# Fitting a minibinder to the loops of an aminotransferase

An arginine sits on a loop of an aminotransferase class I/classII large domain-containing protein from Mesorhizobium kowhaii, offering a positive charge just past a greasy run of leucine, isoleucine and proline. That loop and its neighbours were the site for a 66-residue helical minibinder.

Target: MQHREAGIDWLERNGVTVSADSLIVTNGVAHGIWTAMASITEPGDVVATEALVGTSITINASILKVRLRGLAIDQNGIIPESFEEACGHENIKVLCITPCYSAPTVSLMDEARRERIAEIARRHDVAIIEDDVFGPLIPRRPKPMWWFAPERTYYATSFTKCVIPLYGQDFLQARSRQYLV

Starting binder: QSYREEAEEFLKRFKEFLKEEGVSYDEPDTEKLEEEFIEEYEENGDPRIPLQFINKFFQFIKRQNQ

A model of the two together, with the target as the first chain:
Amino acid sequence: MQHREAGIDWLERNGVTVSADSLIVTNGVAHGIWTAMASITEPGDVVATEALVGTSITINASILKVRLRGLAIDQNGIIPESFEEACGHENIKVLCITPCYSAPTVSLMDEARRERIAEIARRHDVAIIEDDVFGPLIPRRPKPMWWFAPERTYYATSFTKCVIPLYGQDFLQARSRQYLV
Amino acid sequence: QSYREEAEEFLKRFKEFLKEEGVSYDEPDTEKLEEEFIEEYEENGDPRIPLQFINKFFQFIKRQNQ
């Protein structure tokens, strides 16, 4: 199915009306993240994310029929030990994170922790969906997760018309590709 | 080079982002919030401050638009 049927069509078909203010804030990046998640998950798959998630990701998980696993966070974002413990407890297919700005609390993951998270994702064969909507705005920003694990990171931002790598010919194998930003 | 210049560049880029995304807001109403951000960021250049500003900004305009 083509990507233009992604998040918005899914939401409308399932009776969810998103306010204009909410759409304005996450416009292009939200579409990219939904397309990525829909393409690499199947109903019943487990997606790990920051524990204090907003209403949007909860609604979208319900639409895609995936299970959310909330990971413990601090001011530096996801705590690596929480991620590793979750991987040992269940089969985590995807880590969906926002390393620069995690609502409802603000967090900023430094490069050392990004490297730790990338190492854990490699060991457990976890794909990463990175929401980097605001990363490019931050002075002297930490390198994105894409820098540390380019082979498994689906990177989304709205500042460059970055095409999510999921538009490739082989959707089911996209997580094995190397993607350069 | 200076933290003040970084904050001003951030605001310029953030406003371009808002324009491209079609976000409506009253610029005079946000000027005080922007000035407070610049003053706070100028002290130490902490990259968390622009992120906190973004959060406050959207909370502020959400109340104004509702």
């Amino acid at each position: 199915m083509q990507h233009r049927e992604a998040g918005i069509d899914w939401l409308e078909r399932n009776g969810v009306t998103v306010s204009a203010d909410s759409l304005i804030v996450t416009n292009g990046v939200a579409h990219g993240i939904w397309t990525a998640m829909a393409s690499i998950t199947e109903p019943g798959d487990v997606v790990a994310t920051e524990a204090l998630v907003g209403t949007s990701i909860t609604i979208n998980a319900s639409i895609l029929k995936v299970r959310l696993r909330g990971l413990a966070i601090d001011q530096n974002g996801i705590i690596p030990e929480s991620f590793e413990e979750a991987c040992g407890h269940e089969n985590i297919k995807v880590l969906c994170i926002t390393p620069c700005y995690s609502a409802p609390t603000v967090s900023l993951m430094d490069e050392a922790r990004r490297e730790r998270i990338a190492e854990i994702a490699r060991r457990h064969d976890v794909a990463i969906i990175e929401d980097d909507v605001f990363g490019p705005l931050i002075p002297r920003r930490p390198k994105p997760m894409w820098w540390f694990a380019p082979e498994r990171t689906y990177y989304a931002t709205s500042f460059t018309k970055c095409v999510i790598p999921l538009y490739g010919q082989d959707f089911l194998q996209a997580r094995s590709r190397q993607y350069l930003v | 080079q200076s933290y003040r210049e970084e904050a001003e560049e951030f605001l310029k880029r953030f406003k371009e982002f808002l324009k491209e995304e079609g976000v409506s807001y009253d610029e005079p109403d946000t000027e005080k919030l922007e000035e407070e951000f610049i003053e706070e960021y100028e002290e130490n250049g902490d990259p968390r401050i622009p992120l906190q500003f973004i959060n406050k900004f959207f909370q502020f305009i959400k109340r104004q638009n509702q």

Every structure and outcome here was computed, with predicted interfaces standing in for laboratory measurements. Each step made one replacement in the parent sequence, the best binder up to that point.

## Step 1: L51K

L51, on the binder's third helix, nestled among target residues C100, Y101, V106, L108 and I138. With lysine there, predicted affinity fell sharply. The binder shifted, and K51 retained only Y101 and V106, probably because a charge is poorly accommodated in such nonpolar surroundings.

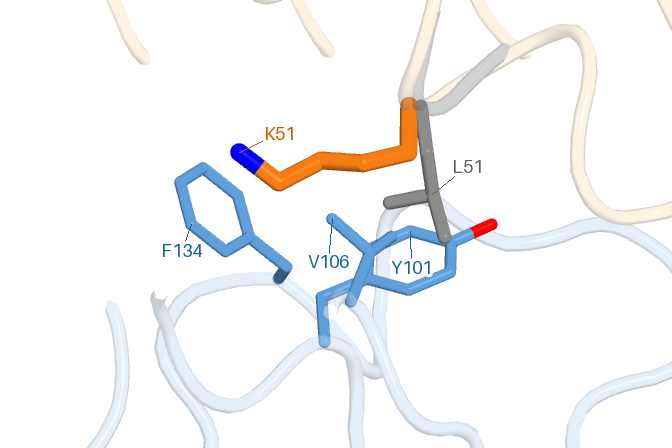
L51K near target Y101, V106 and F134, with the old binder laid onto the new pose (old side chain gray, new orange, target residues blue). Only one of the repeated predictions is pictured each time, with dashes for its possible hydrogen bonds; the text goes by what most predictions agree on, which may be fewer bonds.

## Step 2: N55Y

One turn along, the binder's N55 hydrogen-bonded to target Y101 and touched V106. Tyrosine was predicted to be harmless but brought no clear gain. Its ring lay against the same two residues, perhaps making up for the lost bond. The parent sequence kept N55.

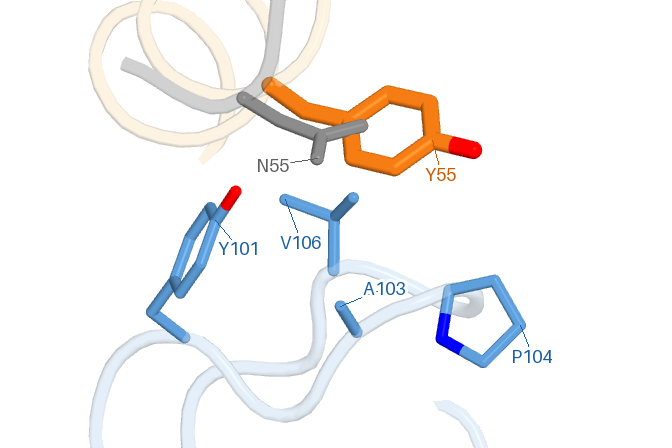
N55Y with target Y101, A103, P104 and V106.

## Step 3: F10Y

F10, on the binder's first helix, rested against target L137. Adding a hydroxyl made the modelled interaction much weaker. Y10 touched both L137 and P139, but the binder moved and lost contacts elsewhere, suggesting little tolerance for a polar tip here.

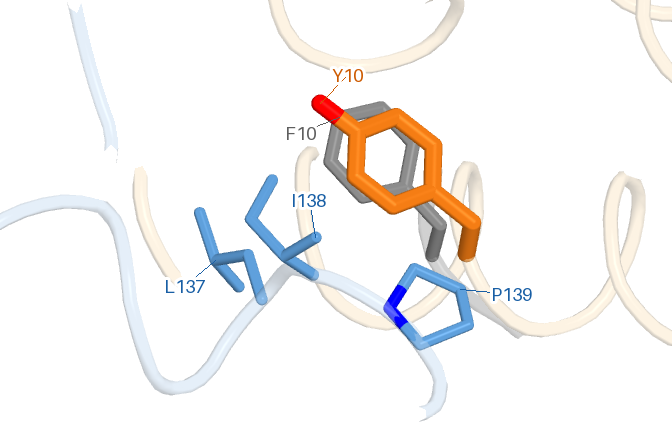
F10Y beside target L137, I138 and P139.

## Step 4: L51H

Histidine took the place of the binder's L51, amid target C100, Y101, V106, L108 and I138. This was predicted to be very harmful. No reliable binding position emerged, though a polar ring would plausibly suit this spot no better than lysine.

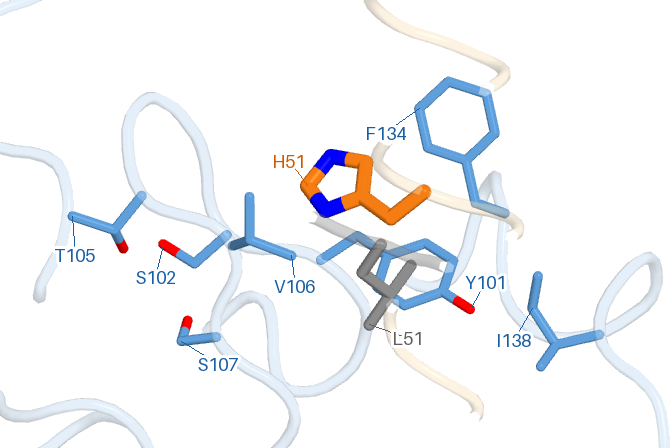
L51H among target Y101, S102, T105, V106, S107, F134 and I138.

## Step 5: E6W

In the binder's first helix, E6 leaned on target P139 and formed a salt bridge with R140. Predicted affinity dropped steeply with tryptophan. W6 reached I138 and P139 in a shifted pose, but the extra nonpolar surface apparently could not replace the charge pair.

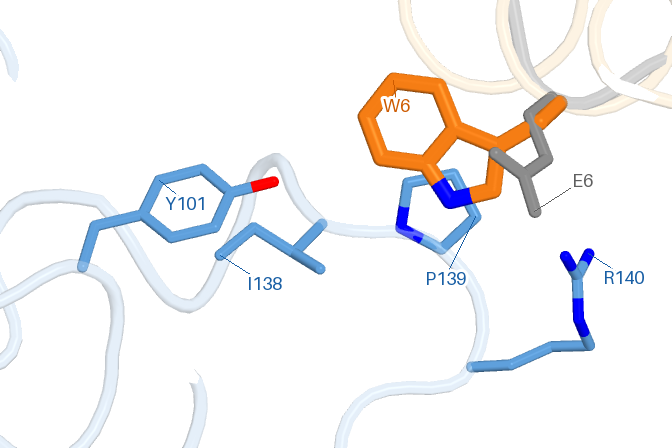
E6W near target Y101, I138, P139 and R140, with the old binder laid onto the new pose.

## Step 6: R48E

The binder's R48, on the third helix, hydrogen-bonded to the backbone of target Q75 and V106 and lay against Q75 and L108. Reversing its charge weakened the modelled interaction. The binder moved, and E48 merely grazed Q75 and L108. Glutamate is shorter and cannot donate hydrogen bonds to backbone carbonyls, which likely explains the loss.

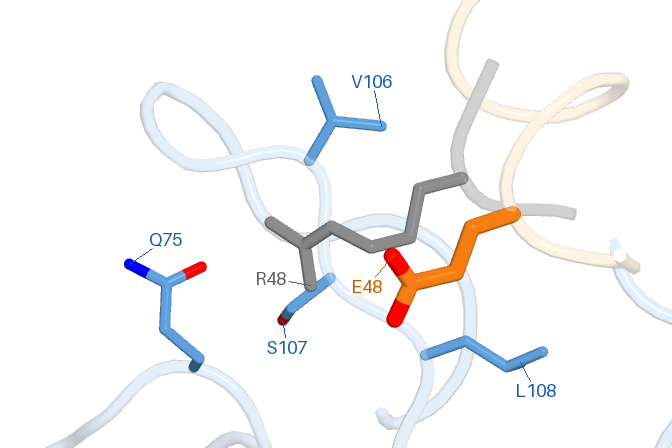
R48E with target Q75, V106, S107 and L108.

## Step 7: F14Y

F14 was another first-helix ring touching target L137. Tyrosine here was predicted to be highly harmful. The binder could not be placed with confidence, so a poorly tolerated hydroxyl is only a guess at the cause.

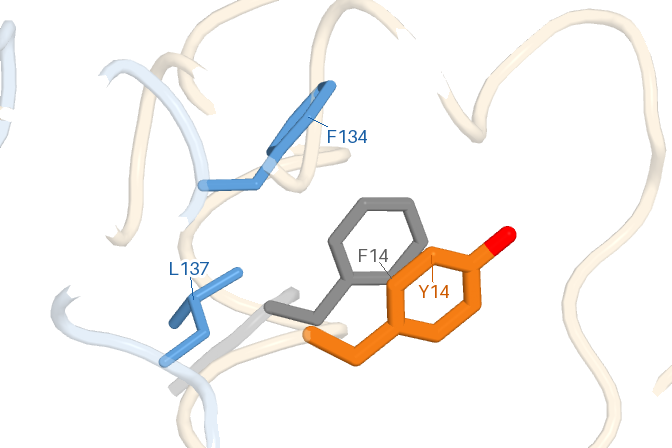
F14Y near target F134 and L137, with the variant laid onto the earlier design's pose.

## Step 8: P47L

P47, at the start of the binder's third helix, contacted target L108. Leucine sent predicted affinity far down. The model found no dependable pose, leaving no contacts to explain why.

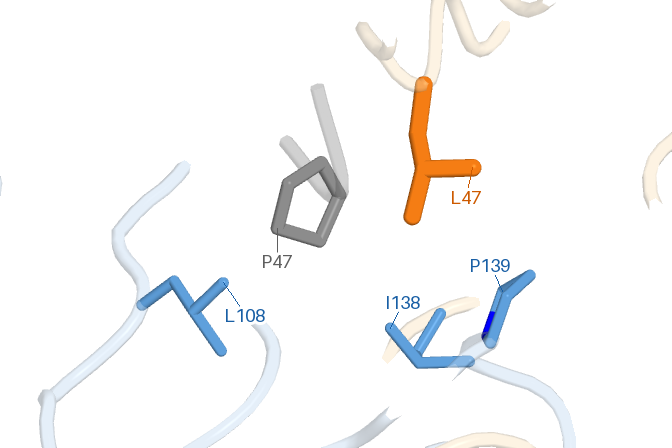
P47L near target L108, I138 and P139, with the variant laid onto the earlier design's pose.

## Step 9: P50L

P50, in the same helix, only brushed target I138 and P139. With leucine, the modelled interaction got stronger. L50 settled against both residues, probably filling space that proline left open, and leucine also suits a helix better. The binder's N55 gained a hydrogen bond to the backbone of target S102, although G45 lost its bond to R140 and R48 its bond to Q75. P50L joined the parent sequence.

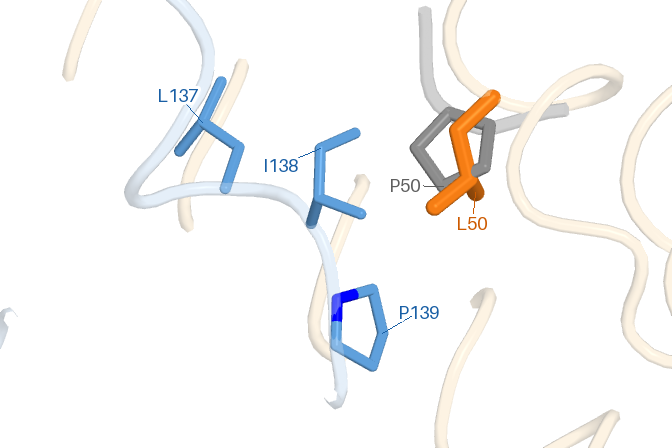
P50L beside target L137, I138 and P139.

## Step 10: E6R

Arginine replaced the binder's E6, the neighbour of target P139 and salt-bridge partner of R140. Predicted affinity fell a long way. R6 made no lasting contact with the target, and new contacts between binder E21 and target F159 did not compensate. As with tryptophan, losing the salt bridge is the likely cause, perhaps compounded by repulsion.

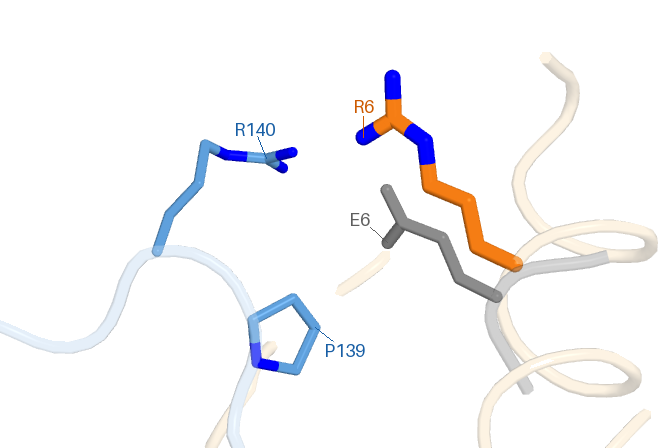
E6R with target P139 and R140.

## Step 11: G45I

G45, in the loop before the binder's third helix, now only skimmed target R140. Isoleucine was predicted to be harmful. It found no stable partner, the pose shifted, and binder I54 and N55 lost hold of target S102. The turn may need backbone angles that glycine adopts easily and a branched residue resists.

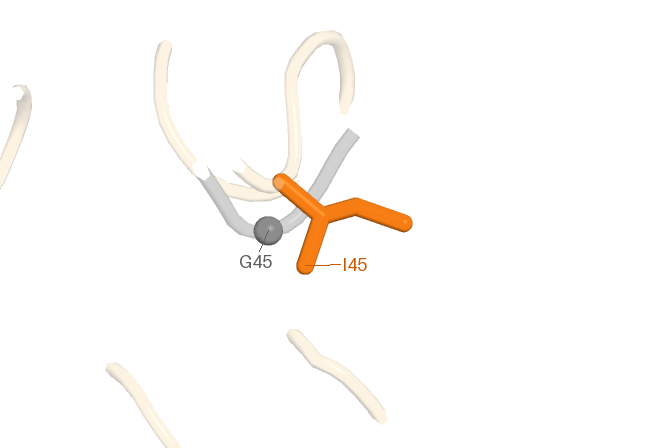
G45I, with the old binder laid onto the new pose and no target residue close enough to draw.

## Step 12: P47Q

The binder's P47, still resting on target L108, became glutamine. Predicted affinity rose. Q47 kept L108, added I138 and hydrogen-bonded to the backbone of P139 and R140, while binder Y41 and G45 each gained a hydrogen bond to R140. An amide can pair with exposed backbone as leucine cannot, which may explain the contrast, although leucine was tried before P50L. P47Q was carried forward.

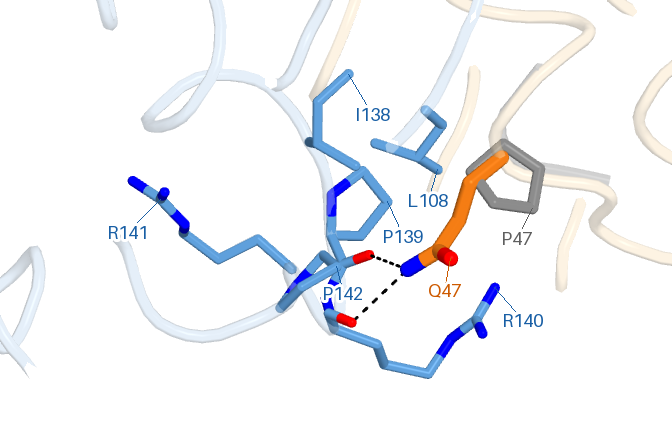
P47Q with target L108, I138, P139, R140, R141 and P142.

## Step 13: L51W

By now the binder's L51 touched target S102 as well as C100, Y101, V106, L108 and I138. Tryptophan left the modelled interaction far weaker. W51 reached F134 but gave up S102, V106 and L108, and nearby binder residues lost contacts too. Taken with lysine and histidine, this suggests the spot needs leucine's size and shape as well as its greasiness.

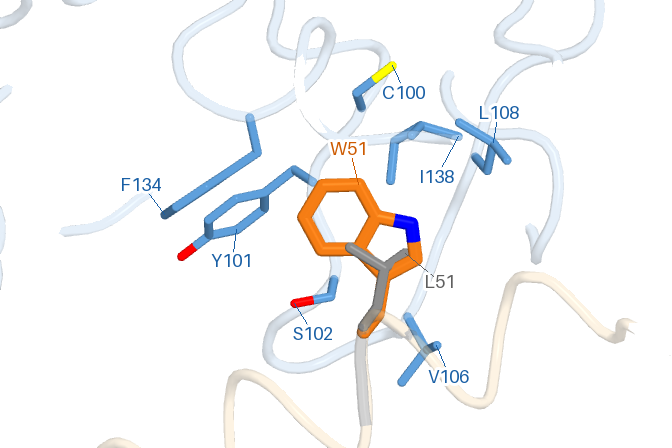
L51W among target C100, Y101, S102, V106, L108, F134 and I138, with the old binder laid onto the new pose.

## Step 14: Q47E

The binder's Q47 lay against target L108 and I138 and bonded to the backbone of P139 and R140. On switching to glutamate, predicted affinity fell. E47 formed a salt bridge with R140, yet lost L108 and the bond to P139. Glutamine's ability to donate a hydrogen bond seems to matter more here than an added charge pair.

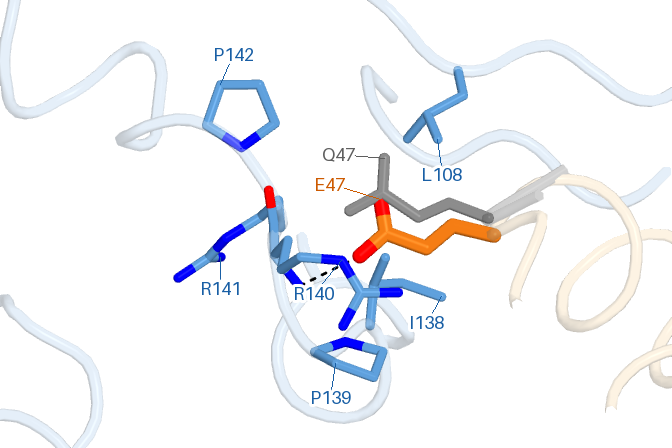
Q47E with target L108, I138, P139, R140, R141 and P142.

## Step 15: F10L

Leucine replaced the binder's F10, the ring against target L137. The change was predicted to be severely harmful. L10 touched P139 instead, and binder F17, L50 and I54 each lost a contact. With tyrosine also faring poorly, the position appears to prefer a full-sized, entirely nonpolar ring.

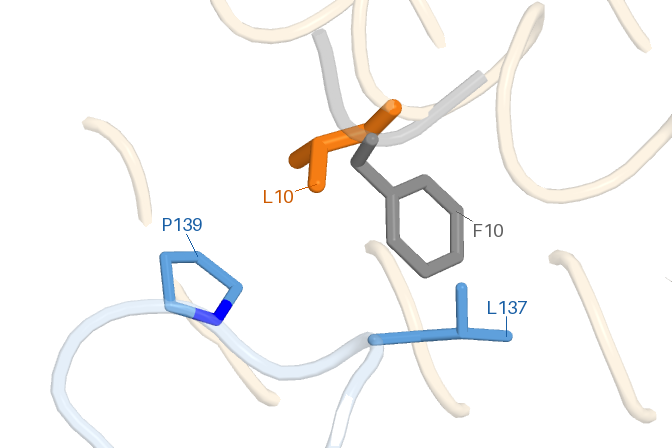
F10L beside target L137 and P139.

## The resulting binder

The best design carried P50L and P47Q, with a confidently modelled interface and higher predicted affinity than the start.

Final binder: QSYREEAEEFLKRFKEFLKEEGVSYDEPDTEKLEEEFIEEYEENGDQRILLQFINKFFQFIKRQNQ

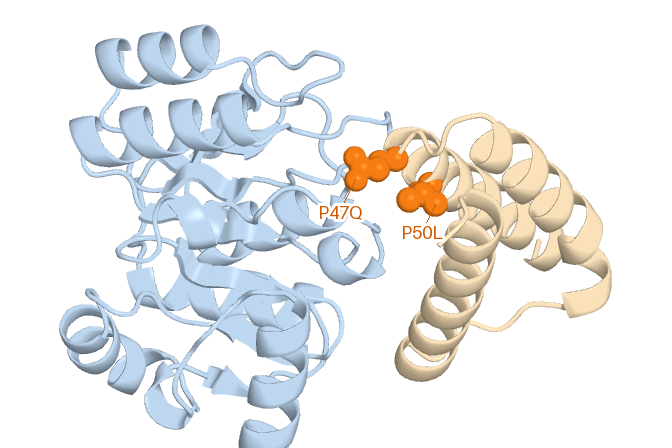
The whole final complex, with the target pale blue, the binder pale orange and side chains that differ from the start as orange spheres.

## What this target wants

The predictions favor a closely fitted nonpolar core: binder L51 among target C100, Y101, V106, L108 and I138, L50 against I138 and P139, and F10 against L137. Binder F17, I54 and F58 also cover target F134, though they were never varied.

Around that core, they favor specific polar partners: glutamate at binder position 6 for target R140, glutamine at 47 for the backbone of P139 and R140, and arginine at 48 for Q75. Glycine was preferred at 45, while 55 accepted asparagine or tyrosine.

The changes to avoid, by these predictions, are charge, polarity or extra bulk at 51, hydroxyls on F10 or F14, a smaller residue at 10, loss of the acid at 6, and an acid at 47 or 48.